# Side-chain edits in a nanobody modelled against Protein C10

The nanobody (VHH) covers a mostly helical surface of Protein C10 from Neoptera, where a nonpolar patch lies beside several basic side chains. All structures and outcomes here are computed, and none rests on a binding experiment.

Target sequence, possibly one domain of the protein: MTGLPIFTPEIAKAVLTDILTALNTPENTQKLTEAKENSGNEMLKMMQFVFPIVVQIEMDVIKNYGFSESREGTVQFVKLLRTLEREDPEVAQLHSQVRSYFLPPVLNSHINCSTEASL

Starting nanobody: EVQLVESGGGLVEAGGSLRLSCVASGLDVDDTNMAWFRQVPGQEREFVSHIWSLVDFTYYADSVKGRFTISRDNAKNAMYLQMNELKPDDTAVYYCAANEDLTKNLDSEEDVEFWGQGTQVTVSS

Predicted starting complex, target first:
């Protein structure tokens, strides 16, 4: 097979919904709550303790959609997602929900001329 | 073999600007968590700035926030540090740092997998 699976807005929404579902399992909710407490809600500590949990969950989900279990596959997923969210508000909204697990909401914050993250 | 090569250091007057470059080989800058550190002789390396691969997010040490900007250029496989409003306290050897583990933060030197050779920045008063 010479290419990646087709990645449409409909597929992106399905993937993001699966990621959000996985984030909300009792086991992962407990992990994320403990990680947030350990972070003291400080931005860098959120990236140290919470973000890796979110990344691992993303990796586990996207492999079921034809992305390789690798750094390259995960980066490619994020790049494709960034392209789609510029054109699809629902993709952007779902992506923002995943991001909110480890970073504050970005709507007015990214306009504030500070560095802001998007997945 | 992974190599990180810094350039762009030099002597500059206080208030001036410099742009550091870190060109990578053996890894893809876009797939890698990367950071800048700096070191004054006889002291431990100090974290300066971090750029993450999987999220469009950058972070800065308080001492440089608002003056320094980290960025990368996929076409050149390079990371940059734009340094404005330089102060004598910014005088140091600046190091490019990387880790291919996307879940590792590079805010501590113990989590750095690859180091560059460093480039000297000297800010005269």

Numbering is sequential along each chain and follows no antibody scheme. All edits are in the binder. Each design is made from, and compared with, the reference: the best sequence up to that point, initially the starting nanobody.

(1) Trp52Ile/Thr103Leu ranks worse and is set aside. In CDR2, Trp52 lies against target Leu44, Met47 and Phe51, whereas the smaller isoleucine exchanges Leu44 for Met43. In CDR3, leucine adds target Phe51 and Val55 to the Pro52 contact made by threonine. The pose shifts, however, and binder Leu54 leaves target Thr74 and Val75, while binder Asp30 loses its salt bridge to target Lys79. These losses may outweigh the local gain.

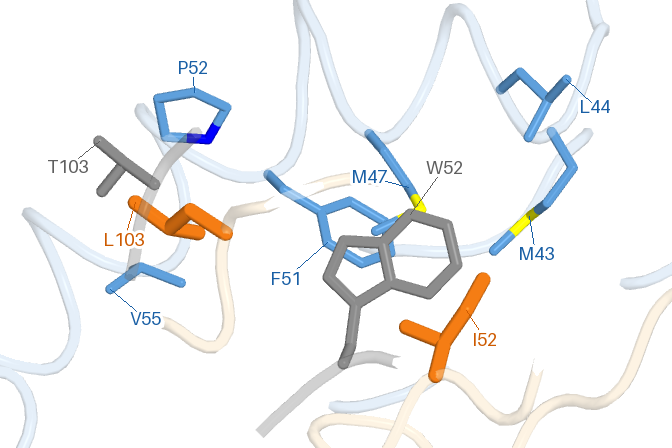
Trp52Ile/Thr103Leu near target Leu44, Met47, Phe51 and Pro52, with old side chains gray, new ones orange and target residues blue. Dashes in these pictures mark polar contacts in a single prediction; the discussion ignores those that don't recur across predictions.

(2) Asp28Glu/Asp31Thr/Ser53Gly ranks better and becomes the reference. In CDR1, Asp28 has no stable partner, but the longer glutamate forms a salt bridge with target Lys79, replacing the one from binder Asp30. Thr31 retains the contact with target Val75 and meets target Arg71 through a backbone hydrogen bond. In CDR2, glycine removes a serine that only grazes target Val75 and Arg82. The pose moves, and the benefit cannot be assigned to one edit.

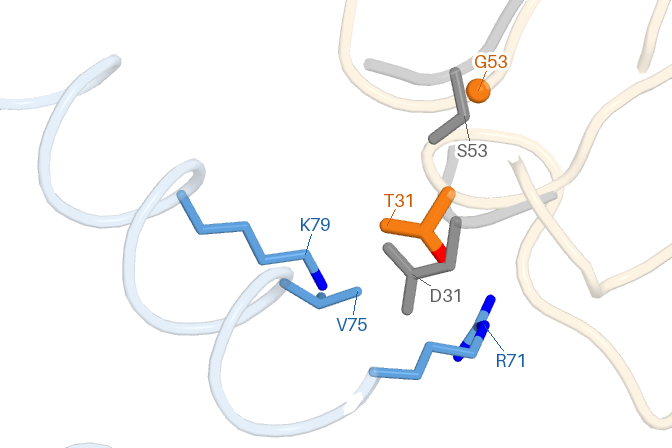
Asp31Thr/Ser53Gly near target Arg71, Val75 and Lys79, with the old binder laid onto the new pose.

(3) Phe57Ile/Tyr59Phe ranks far worse, so the reference stands. Both positions are in CDR2. Isoleucine keeps target Met43, Met47 and Leu103 but loses Phe102, while Phe59 touches target Met43 and Leu44 just as tyrosine does. The pose shifts. A branched side chain may fit position 57 poorly, or the tyrosine hydroxyl may matter, but the modest contact changes do not account for so large a drop.

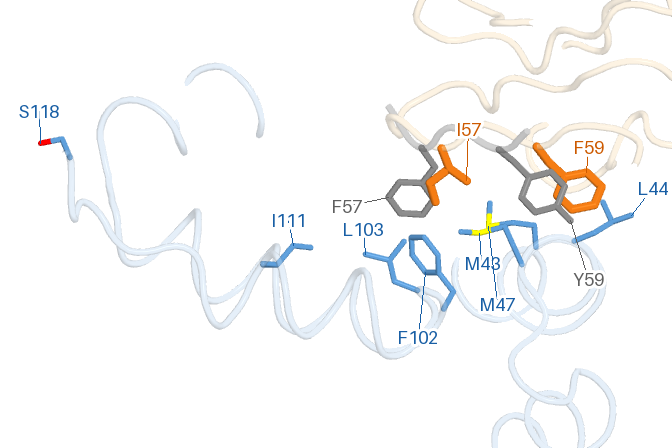
Phe57Ile/Tyr59Phe beside target Met43, Leu44, Met47, Phe102 and Leu103.

(4) With Thr58Asn/Glu100Leu the design ranks better, and both edits are carried forward. In CDR2, Thr58 brushes target Met43 and Ser114, and asparagine makes no lasting contact. In CDR3, Leu100 preserves the backbone hydrogen bond to target Arg71 and also rests against that residue. Arginine's hydrocarbon stem can accommodate a nonpolar neighbour, which may explain the gain, although the leucine is not tested alone.

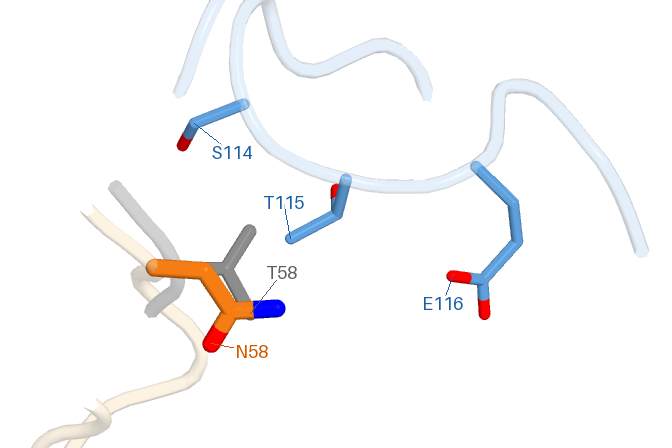
Thr58Asn near target Ser114, Thr115 and Glu116.

(5) Thr31Lys/Tyr59Arg/Leu100Trp ranks far worse and is discarded. The binder can no longer be placed reliably, so its new contacts are unknown. In the reference, Thr31 adjoins target Arg71, Val75 and Lys79, Tyr59 meets target Leu44, and Leu100 meets Arg71. Lysine may be repelled by these basic residues, arginine may suit a nonpolar partner poorly, and tryptophan may be too large.

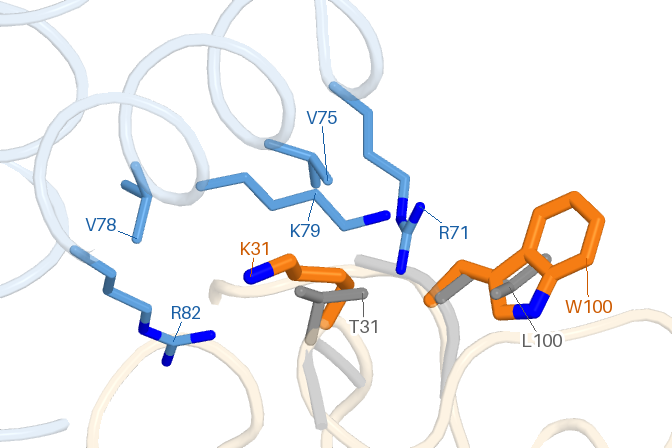
Thr31Lys/Leu100Trp laid onto the earlier design's pose, near target Arg71, Val75 and Lys79.

(6) Val55Lys, a single CDR2 edit, ranks far worse and is not kept. The valine sits against the rings of target Phe51 and Phe102. Lysine retains Phe102 and forms a salt bridge with target Glu58, but it loses Phe51, and in the shifted pose binder Trp52 leaves target Leu44 and Met47. The new ion pair apparently cannot compensate for disturbing this nonpolar patch.

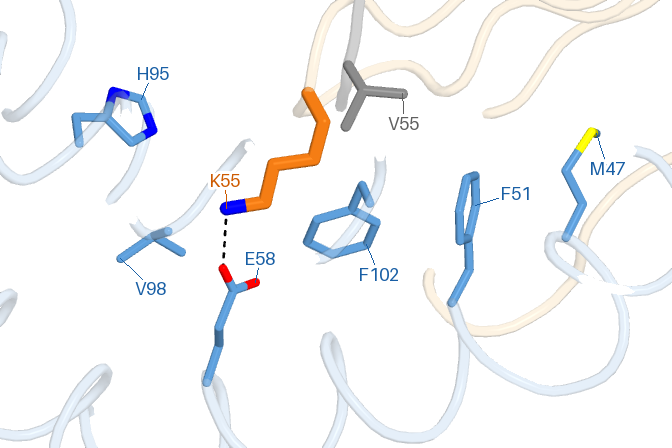
Val55Lys near target Phe51, Glu58 and Phe102.

(7) Asp30Arg/Tyr59Leu ranks far worse, leaving the reference in place. No dependable binding geometry emerges. In the reference, Asp30 of CDR1 has a backbone hydrogen bond with target Arg82, and Tyr59 covers target Leu44. Reversing the charge beside Arg82 is plausibly unfavorable, but the loss of the tyrosine ring could also contribute.

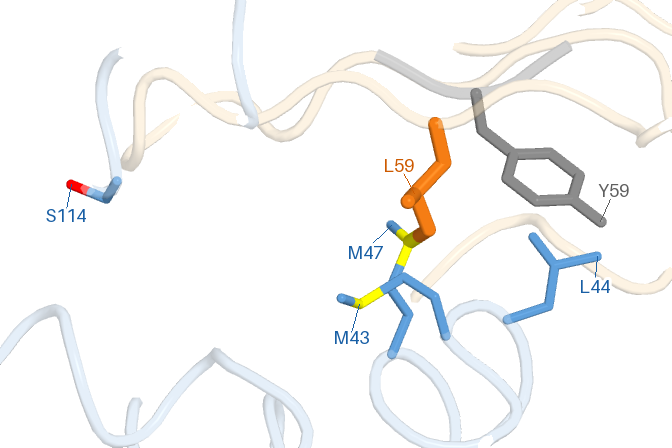
Tyr59Leu near target Met43, Leu44 and Met47.

(8) Thr31Pro/Phe57Met ranks about level with the reference and is not adopted. Proline keeps target Val75 but gives up Lys79 and the backbone hydrogen bond to Arg71. Methionine holds target Met43, Met47 and Leu103, trading Leu107 for Phe102. Binder Leu54 and Val55 gain backbone hydrogen bonds to target Arg82 and Arg99, respectively. Gains and losses may cancel, and a flexible nonpolar chain seems able to stand in for the ring at 57.

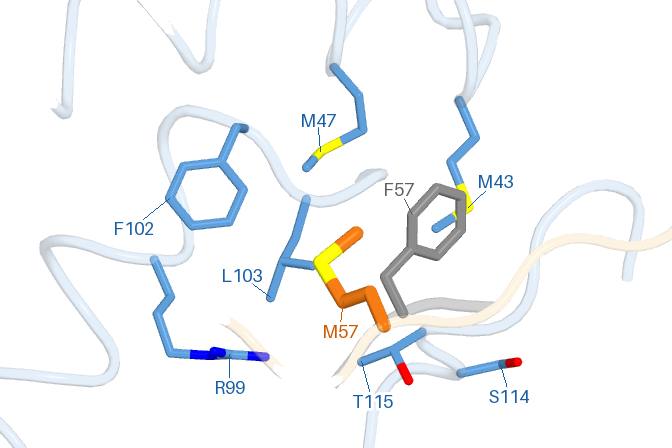
Phe57Met beside target Met43, Met47, Phe102 and Leu103.

(9) For Thr31Ile/Leu54Phe/Asp56Tyr the ranking is far worse, and the edits are dropped. Ile31 touches target Val75 and Val78 but lacks the hydrogen bond to Arg71. In CDR2, Phe54 keeps target Thr74 and Val78 while exchanging Phe51 for Val55 and Glu58. Tyr56 hydrogen-bonds to target Arg82 and lies along Arg99, where aspartate only skims Leu107. The pose shifts, separating binder Trp52 from target Leu44, so the added bulk may displace the loop.

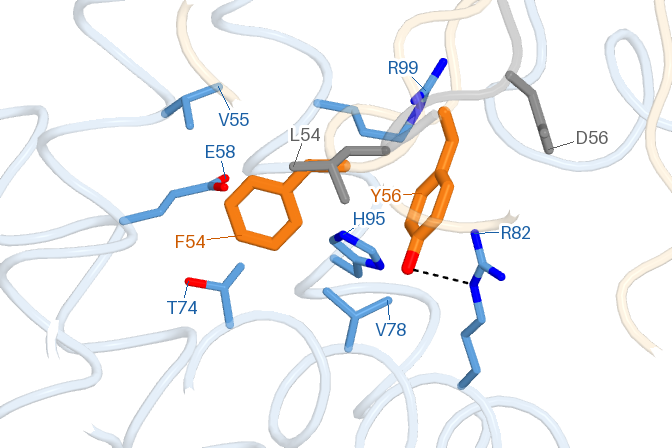
Leu54Phe/Asp56Tyr near target Val55, Glu58, Val78, Arg82 and Arg99.

(10) Gly53Asp/Leu54Phe/Tyr59His ranks far worse; the reference is retained. Asp53 keeps glycine's backbone hydrogen bond to target Arg82 without adding a salt bridge. Phe54 holds target Phe51 and Val78 but loses Thr74. His59 makes no persistent contact, and binder Trp52 also leaves target Leu44, although binder Phe57 now reaches it. Disrupted packing around Leu44 is one possible cause.

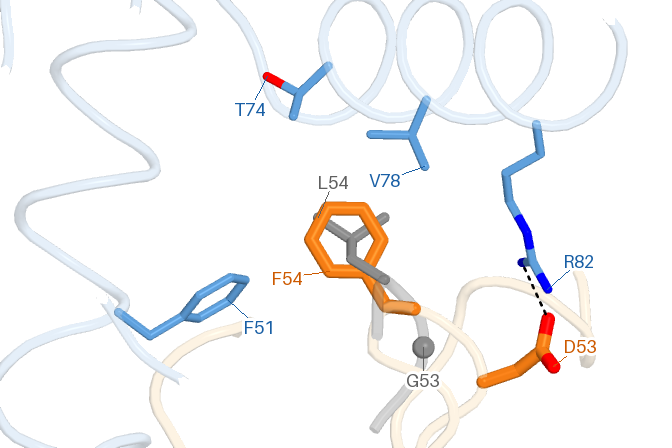
Gly53Asp/Leu54Phe near target Phe51, Thr74, Val78 and Arg82.

(11) Thr103Ala/Asn105Pro, both in CDR3, ranks far worse and goes no further. Threonine spans target Phe51, Pro52 and Val55, whereas the shorter alanine reaches only Pro52. Proline stays against target Met47 and Gln48 but cannot donate the hydrogen bond that asparagine makes to the backbone of target Leu44. Either loss could loosen this loop.

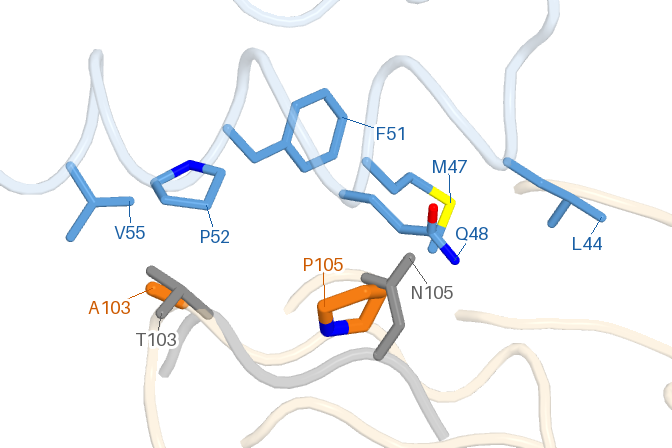
Thr103Ala/Asn105Pro beside target Leu44, Met47, Gln48, Phe51 and Pro52.

(12) Gly53Trp/Phe57Ser/Asn105Phe ranks far worse and is rejected. Trp53 adds target Val78 while keeping the backbone bond to Arg82. Ser57 only brushes target Leu103, abandoning Met43, Met47 and Leu107. Phe105 meets target Met47 and Phe51 but forfeits the hydrogen bond to Leu44. The pose shifts, and binder Trp52 leaves target Leu44 and Met47. The new rings apparently do not make up for these losses.

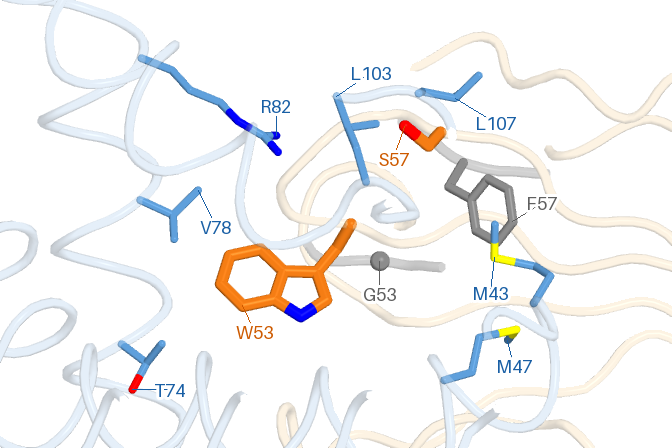
Gly53Trp/Phe57Ser near target Met43, Met47, Val78, Arg82 and Leu103.

(13) Asp101Ser ranks better and becomes the reference. Neither residue at this CDR3 position contacts the target consistently. Next door, binder Leu102 gains target Met59, while binder Thr32 loses a hydrogen bond to target Arg71. The gain belongs to this lone edit but appears indirect, perhaps because a small neutral residue lets the loop settle differently.

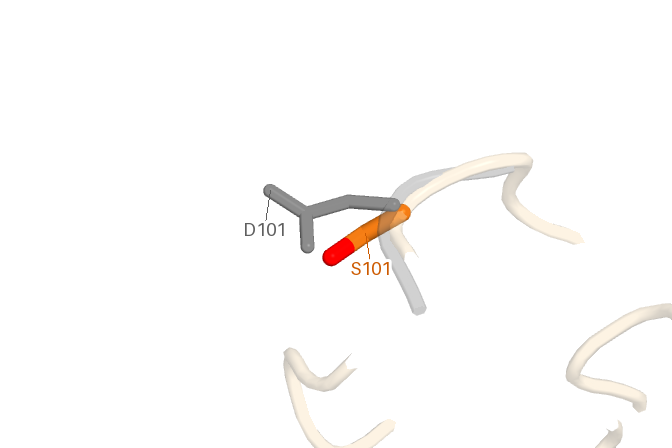
Asp101Ser, with no target residue close enough to be drawn.

(14) Leu54Asp/Thr103Val ranks far worse, and the reference is unchanged. Leu54 now lies against target Phe51 and Val55. Aspartate keeps only Phe51 and brings its negative charge close to target Glu58. Val103 reproduces threonine's contacts with target Phe51, Pro52 and Val55, although binder Leu102 loses target Met59. A carboxylate in nonpolar surroundings, near another acid, is the likelier culprit.

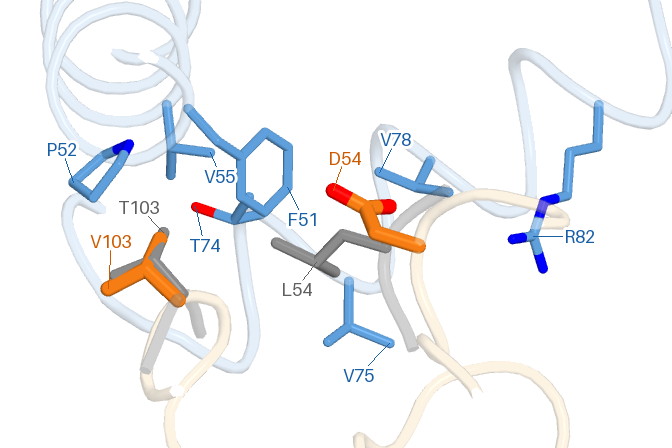
Leu54Asp/Thr103Val near target Phe51, Pro52 and Val55.

(15) Thr32Ile/Gly53Gln/Leu54Val ranks far worse and is not taken up. In CDR1, isoleucine, like threonine, makes only glancing contact with target Arg71. Gln53 keeps the backbone bond to target Arg82, and the shorter Val54 retains target Phe51 while exchanging Val55 for Val78. Binder Asp30 loses its hydrogen bond and salt bridge with target Arg82, pairing with Lys79 instead. A side chain at 53 may crowd this region, although the edits are not separated.

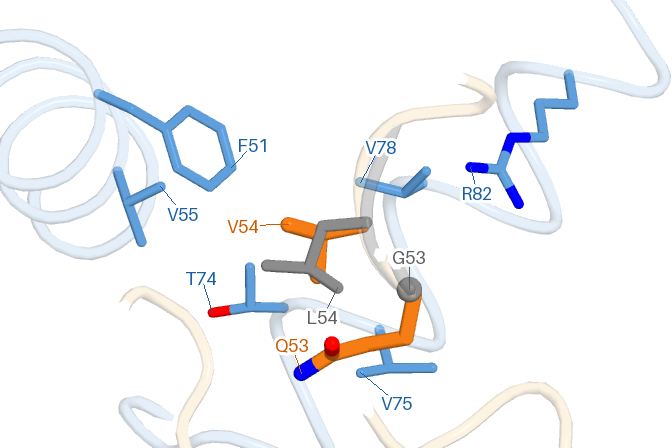
Gly53Gln/Leu54Val near target Phe51, Val55, Val78 and Arg82.

(16) Leu100Tyr/Asp107Pro ranks far worse and is left aside. Both CDR3 positions keep their partners: Tyr100 lies against target Arg71 with the backbone bond intact, and Pro107 touches target Leu44. Yet the pose shifts, and binder Asp30, Leu102 and Thr103 lose their interactions with target Arg82 (a salt bridge), Met59 and Phe51, respectively. The larger ring or the rigid proline may reshape the loop.

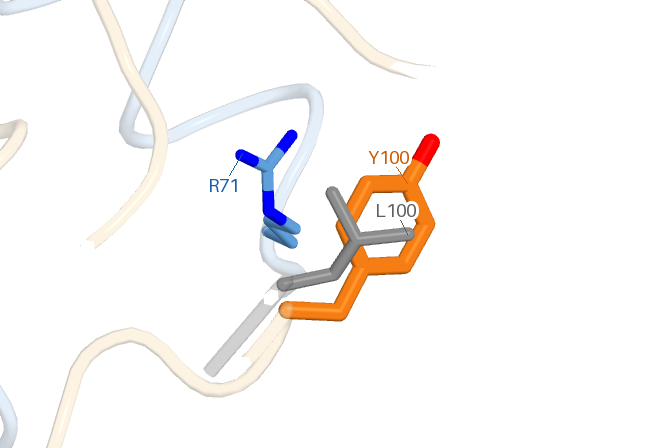
Leu100Tyr beside target Arg71.

The best design overall is design 13, which carries Asp28Glu/Asp31Thr/Ser53Gly/Thr58Asn/Glu100Leu/Asp101Ser. It ranks far better than the starting nanobody, and its interface is predicted with confidence.

Final sequence: EVQLVESGGGLVEAGGSLRLSCVASGLEVDTTNMAWFRQVPGQEREFVSHIWGLVDFNYYADSVKGRFTISRDNAKNAMYLQMNELKPDDTAVYYCAANLSLTKNLDSEEDVEFWGQGTQVTVSS

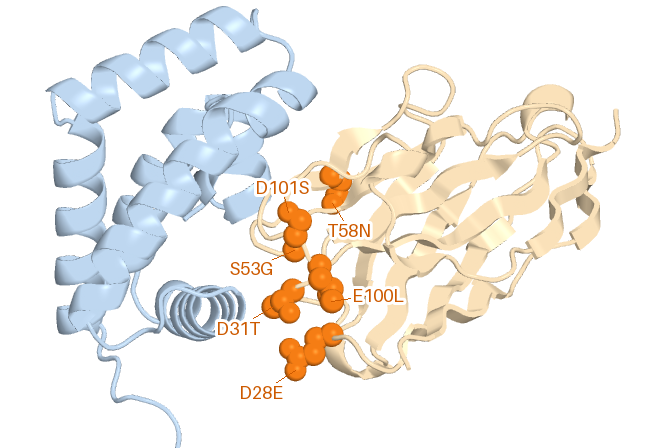
The final complex, with the target pale blue, the binder pale orange and side chains that differ from the start as orange spheres.

Against this target, the predictions favor nonpolar CDR2 side chains over the patch formed by Met43, Leu44, Met47, Phe51, Val55, Phe102 and Leu103. Binder Trp52, Phe57 and Tyr59 supply broad surfaces, with methionine apparently tolerated at 57, and Leu54 and Val55 supply smaller aliphatic ones. In CDR3, the favored arrangement has Leu100 against target Arg71, Leu102 reaching target Met59, Thr103 over target Pro52, a hydrogen-bond donor at 105 for the target Leu44 backbone, and serine rather than aspartate at 101. At the basic edge, binder Glu28 pairs with target Lys79, and binder Asp30 and Asp56 with target Arg82, where Gly53 also makes a backbone hydrogen bond.

The predictions disfavor lysine at binder position 55 most directly. They also weigh against a charge at 54, positive residues at 30 or 31, large rings at 54 or 100, and replacement of Gly53, Tyr59 or Asn105, though these warnings are less certain because each comes from combined edits.